Target, the flagellar protein FliJ from an unclassified Acidobacteriota bacterium: MKDELKATLKRLERLAHIKQTYVSVAEANVKNAEGEVRQLETAETKIIGNIQNTQAEIAYLQTATGHDVQSGERYIRALELQRTLIRQSLEKANIHLEQRRKEWTEAMREQKIIEKVQERRLHQWERQDDAAGQKSQDEMSVGRFVRTRREN

Starting design, a 94-residue minibinder: MKKKKYSPEEIESLLDFALDILSKILDSAYKKGLSPSFIKSILEVMKILEKIIEAGSEVSDEEIQAFQEAISELLVEAGGKSYREAMKEFLKRK

The predicted pose of the binder on its target:
Amino acid sequence: MKDELKATLKRLERLAHIKQTYVSVAEANVKNAEGEVRQLETAETKIIGNIQNTQAEIAYLQTATGHDVQSGERYIRALELQRTLIRQSLEKANIHLEQRRKEWTEAMREQKIIEKVQERRLHQWERQDDAAGQKSQDEMSVGRFVRTRREN
Amino acid sequence: MKKKKYSPEEIESLLDFALDILSKILDSAYKKGLSPSFIKSILEVMKILEKIIEAGSEVSDEEIQAFQEAISELLVEAGGKSYREAMKEFLKRK
């Protein structure tokens, strides 16, 4: 009984440490997913800039030279397609990020729960230890002073 | 009961085996990455492990067999060692 409770407390401590490590892994997974979203946002910003620069070039060529601008217009259409693909990737990356955040929140909740379980088992152990000491003290007080035994 | 297949010592060794596997896998998690099936396997083993730790001697043979199956699936995800090989190595070091 006492040895079984000690073994349970030791195993719960190991499991709590394992769950704490899992919280760290889940947090890292969130940070990695956030990084992917930022990379895709940066890529979209660069494409928007390239579209704006190409539009300005086309406008200059039309007014200043009368030159054919069909290649620039084809380039803009290609950039708009790339932007559409990046936005589709962003949608998937944000769904992935949301799932990683849910996993992280769940991991933290599980850590809090195991801490409560450890606390309850430790309190149970302390009650058993107090009960054993109280029984021993009751036996002594039938015929002796408790204070004398405390100094020994 | 007349059908207890597992001794208390065997159950305790299995708990310690699972704790050892989980600790090692998670210590290396940043190096390998975590697939959805790997995460599922880790969570399944942790869930059953917690139940068995709390239940103590009240664990059924079916629960022990489910636990062994969950551990085996986790070991496949982790690197393909069989349950039997990994258990042998664990018992040697103990």

The site is a helical surface of the target. L12, L15, I18, Y22 and V25 form a nonpolar stripe, bordered by the basic R11, R14 and K19, with E106, E110 and I114 alongside. The binder meets it with two helices and the loop between them. All structures here are computed, and the effect of each edit is inferred from how the modelled interface scores, with nothing measured. The starting design is the first running best.

The first mutant, D16R with E50R, ranks far lower than the start. Binder D16 normally forms a salt bridge with target R11, and binder E50 another with target K19. The mutant cannot be placed reliably, plausibly because both arginines would face positive charges.

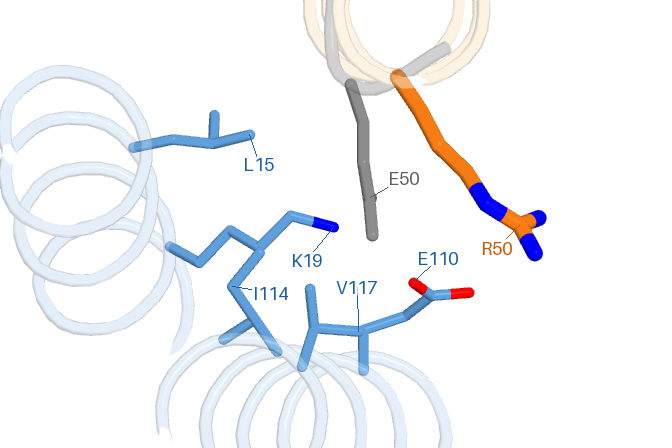
Binder edit E50R, laid onto the earlier pose near target L15, K19, E110 and I114, with the old side chain gray, the new one orange and target residues blue. Each close-up shows one of several predicted models, with close polar atoms joined by dashes; the discussion ignores those that don't recur across predictions.

L22T with I53V is predicted to impair binding severely. In the binder's first helix, L22 rests on target I18, whereas threonine finds no lasting partner. The pose shifts, and position 53 in the second helix goes from touching target R11 and L12 to touching R11, R14, L15 and I18. Either smaller side chain could contribute to the slip.

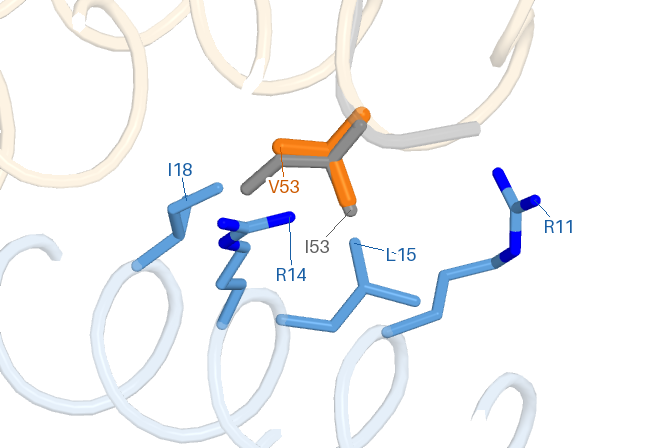
Binder edit I53V near target R11, R14, L15 and I18, with the old binder laid onto the new pose.

D16A with L26V scores far below the running best. Alanine cannot make the salt bridge to target R11, and valine has less reach than the leucine that spans target I18, T21 and Y22. No dependable pose emerges, so these remain likely causes only.

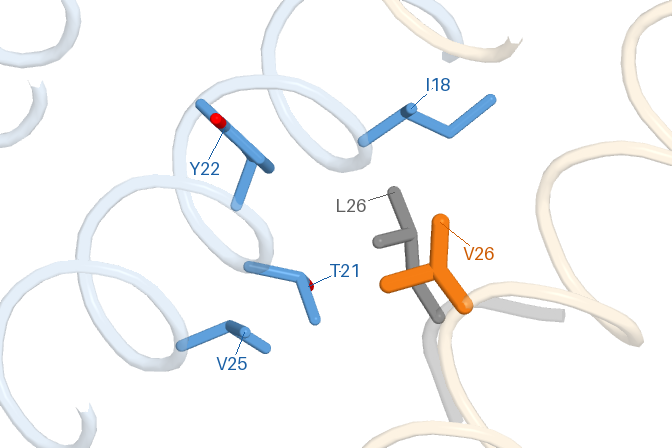
Binder edit L26V, laid onto the earlier pose near target I18, T21, Y22 and V25.

L34A with E50Q is predicted to improve binding. Binder Q50 keeps the glutamate's packing against target L15 and I114, and swaps the salt bridge to target K19 for a hydrogen bond. It also removes a negative charge close to target E110, so a neutral amide may suit this spot between opposite charges. In the binder's loop, A34 gives up target V25 and only grazes N29. Nearby, binder P36 gains target R100, and binder I39 gains packing and a backbone hydrogen bond with target Y22. Neither edit is isolated, and both carry forward in the new running best.

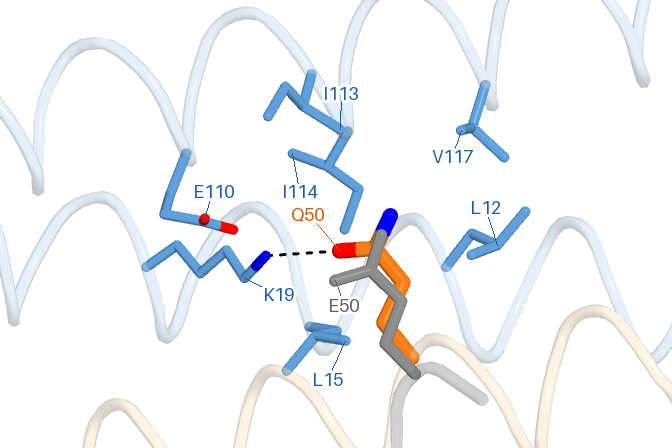
Binder edit E50Q among target L15, K19, E110 and I114.

L22N with L26D is predicted to be very damaging. Binder position 22 leaves target I18 to hydrogen-bond with Y22, while D26 merely brushes target T21 and Y22. Short polar side chains probably cover this nonpolar stretch poorly, and burying an aspartate without a countercharge is generally costly.

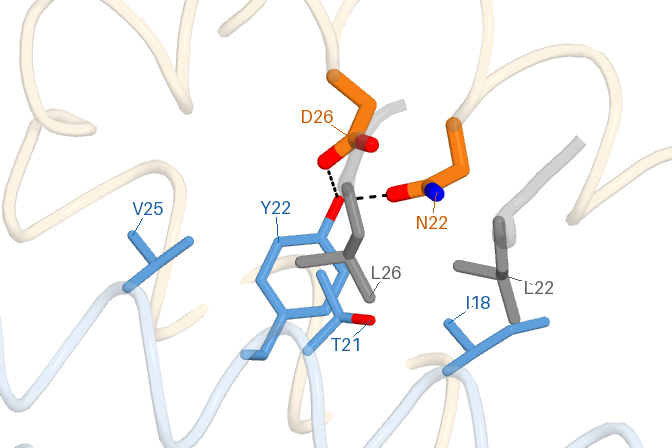
Binder edits L26D and L22N beside target I18, T21, Y22 and V25.

E12D with K47R ranks about level with the running best and is not kept. Binder D12 stays against target R11 and adds a salt bridge to it. Binder R47 bridges to target E106 and E110 just as lysine does, suggesting that either long cation suits this acidic pair.

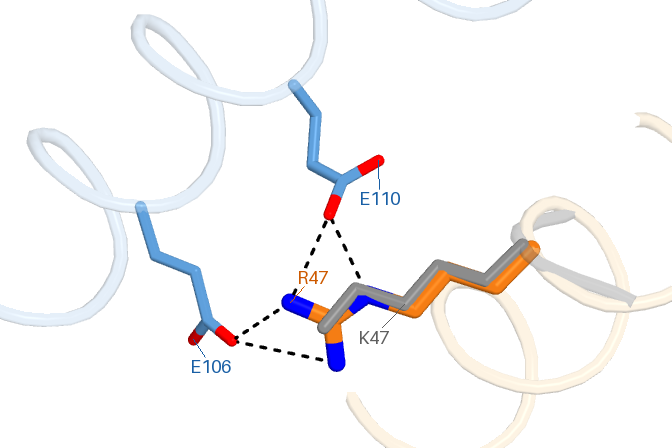
Binder edit K47R beside target E106 and E110.

L15E with L19Q ranks far lower. In the running best, binder L15 lies against target R11, and binder L19 nestles among target R11, R14, L15 and I18. The mutant has no trustworthy pose. An arginine's stem offers nonpolar surface, which may explain why leucines fit beside these charged residues.

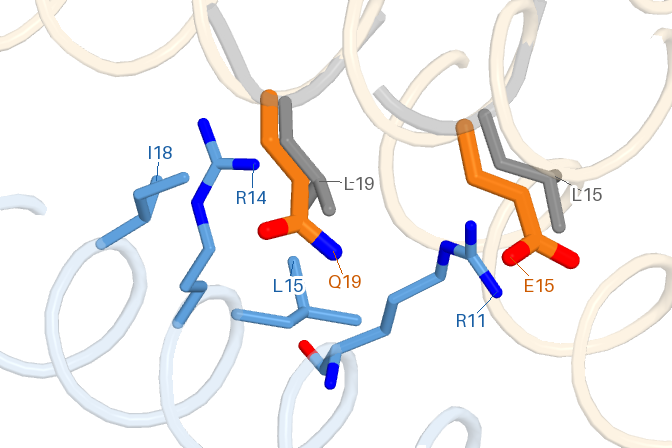
Binder edits L19Q and L15E, laid onto the earlier pose near target R11, R14, L15 and I18.

L15I with Y30A is predicted to be tolerated, leaving the running best unchanged. Binder I15 preserves the contact with target R11. Binder Y30 covers target S24 and V25, while alanine only skims T21 and V25, so the ring appears dispensable in this pairing.

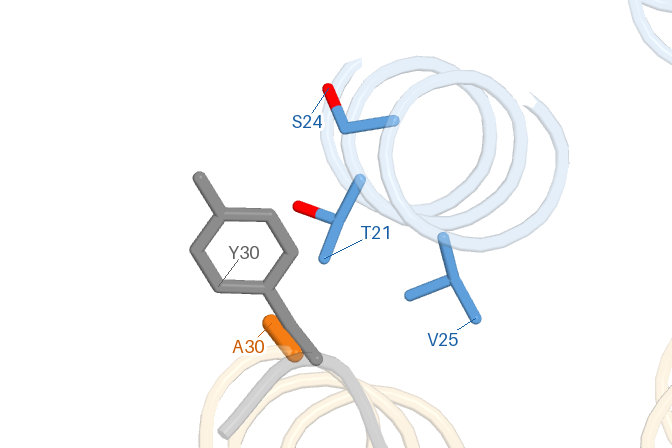
Binder edit Y30A beside target T21, S24 and V25.

M46L with I53V scores about the same as the running best and is not carried forward. Binder L46 holds target K19 and Y22 but loses target L15, and binder V53 retains target R11 and L12. Valine's tolerance here casts suspicion on L22T in the earlier pair. However, binder L22 also loses target I18 here at no evident cost, so that contact alone does not explain the earlier drop.

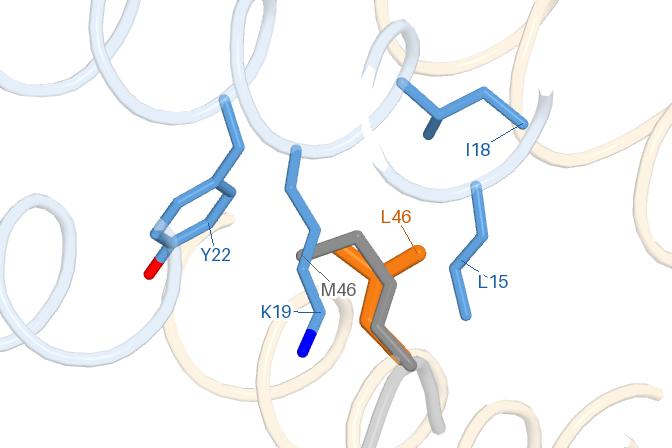
Binder edit M46L beside target L15, I18, K19 and Y22.

L19I with L26I is predicted to be harmless, with no gain to carry forward. Binder I19 keeps target R11 and R14 but loses L15 and I18. Binder I26 retains the leucine's partners and adds target V25. Both positions seem to accept a change of shape when size and nonpolar character are preserved.

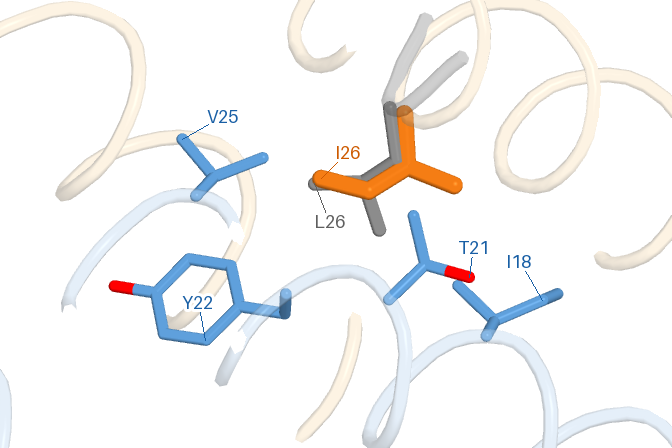
Binder edit L26I beside target I18, T21, Y22 and V25.

L19A with A29Q is predicted to be very harmful. Alanine removes most of the side chain lying between target R11, R14, L15 and I18, and glutamine adds bulk where binder A29 just reaches target V25. With no reliable placement of the mutant, lost packing and added crowding cannot be told apart.

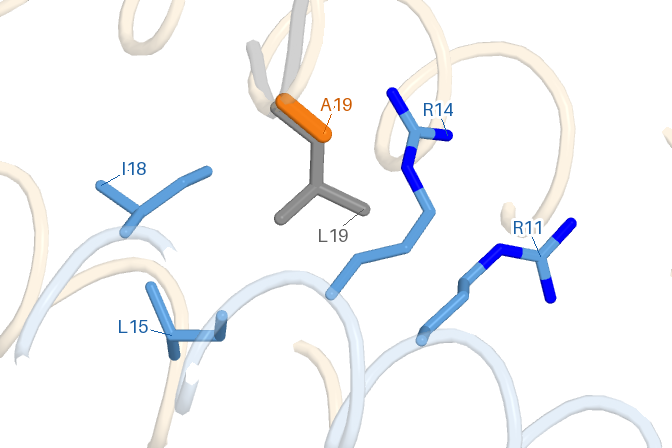
Binder edit L19A, laid onto the earlier pose near target R11, R14, L15 and I18.

K47H with Q50N scores far below the running best. Histidine is shorter than lysine and mostly uncharged, so it probably cannot maintain the salt bridges to target E106 and E110. Asparagine keeps the amide but may fall short of target L15, K19 and I114. The pose is too uncertain to confirm either idea.

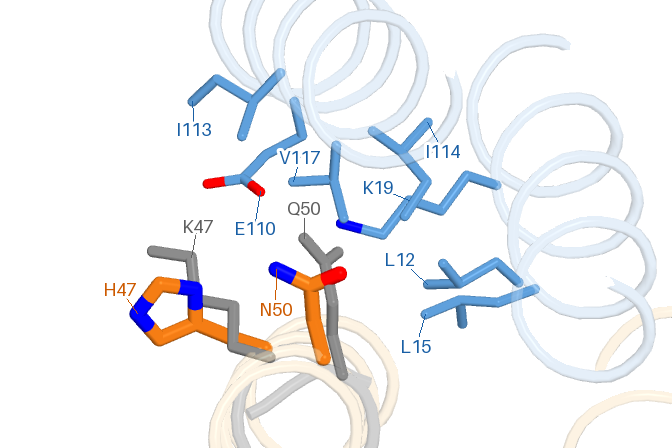
Binder edits Q50N and K47H near target L15, K19, E110 and I114.

L19Q with Y30A is predicted to impair binding greatly. The pose moves: binder Q19 hydrogen-bonds to target R14 and leans on H17, away from target L15 and I18, while binder A30 makes a backbone hydrogen bond to target K31. Since Y30A is tolerated alongside L15I, the polar residue at 19 is the likelier cause.

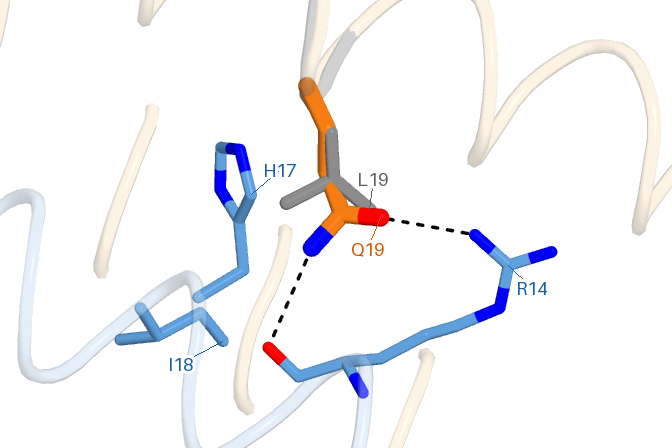
Binder edit L19Q near target R14, H17 and I18, with the old binder laid onto the new pose.

L15S with L19K ranks far lower than the running best. Both binder leucines that lie against target R11 are gone, and the new lysine would put a positive charge beside target R11 and R14. Lost packing and repulsion could each explain why no convincing pose appears.

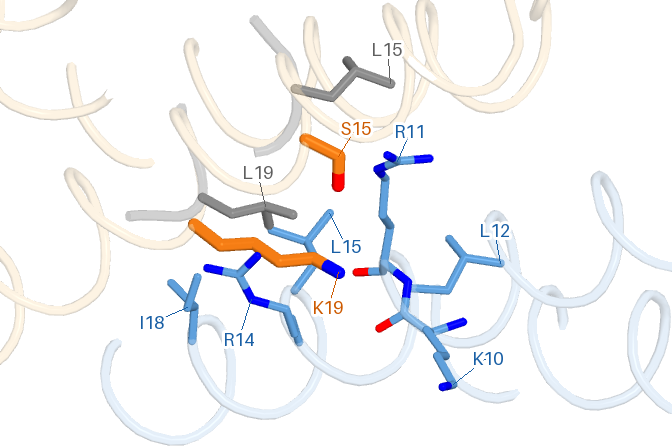
Binder edits L19K and L15S, laid onto the earlier pose near target R11, R14, L15 and I18.

L19Q with S23E scores below the running best. Binder Q19 hydrogen-bonds to target R14 and still meets I18, but loses target R11 and L15. Binder S23 sits against target I18, whereas glutamate only grazes H17 and I18. The drop is smaller than for the other L19Q mutants, perhaps because some packing survives and binder E12 gains salt bridges to target R11 and R14.

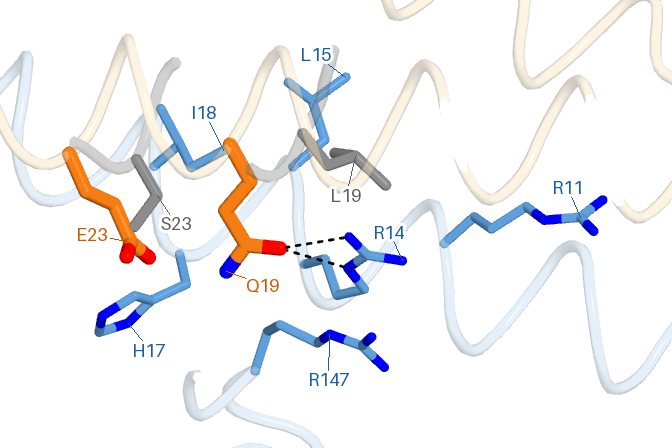
Binder edits L19Q and S23E near target R11, R14, L15, H17 and I18.

E12D with I39M is predicted to be advantageous and becomes the running best. Binder D12 forms a salt bridge with target R11, where glutamate only packed. Binder M39 keeps the backbone hydrogen bond to target Y22 and the packing against Y22 and V25, and extends to target A26 and E103. Binder A34 also gains a backbone hydrogen bond to target R100, and binder P36 reaches target Q99. E12D makes little difference alongside K47R, which hints that methionine's reach matters, though neither edit is tested alone.

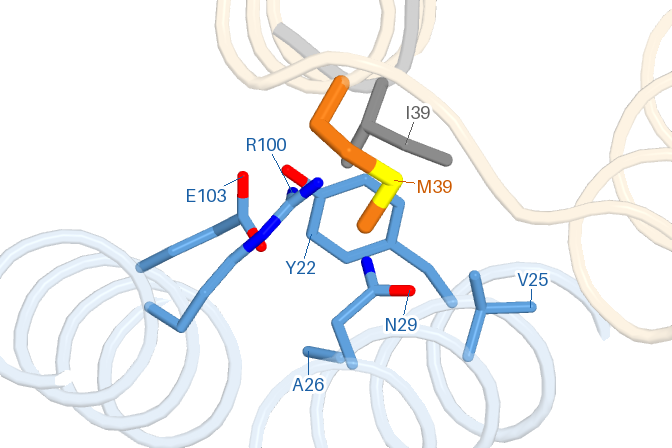
Binder edit I39M among target Y22, V25, A26, R100 and E103.

The best design overall carries E12D, L34A, I39M and E50Q. It ranks far higher than the start, and its interface is predicted with confidence.

Final sequence: MKKKKYSPEEIDSLLDFALDILSKILDSAYKKGASPSFMKSILEVMKILQKIIEAGSEVSDEEIQAFQEAISELLVEAGGKSYREAMKEFLKRK

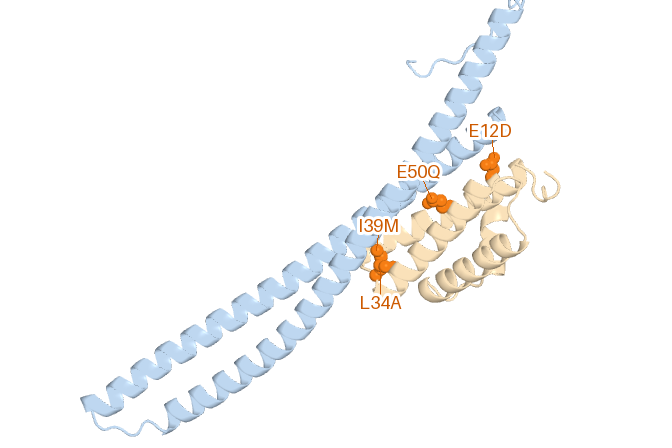
The whole final complex, with the target pale blue, the binder pale orange and the side chains that differ from the start as orange spheres.

The predictions favor a binder that covers the target's L15, I18, Y22 and V25 with nonpolar side chains, supplied by binder positions 19, 22, 26, 39 and 46. The evidence is strongest at 19, where leucine or isoleucine serves and every mutant carrying alanine, glutamine or lysine ranks lower. Leucine or isoleucine also suits binder 15 and 26, methionine or leucine suits 46, and the best design has leucine at 22, methionine at 39, isoleucine at 53 and a small alanine at 34.

Around that core, the predictions favor matched charges: acids at binder 12 and 16 facing target R11 and R14, lysine or arginine at 47 facing target E106 and E110, and neutral glutamine at 50 between target K19 and E110. Because the edits come in pairs, these preferences are inferences. The changes to avoid appear to be polar or much smaller residues in place of the leucines at binder 15, 19, 22 and 26, positive charges opposite the target's basic residues, and shorter side chains at 47 and 50 together.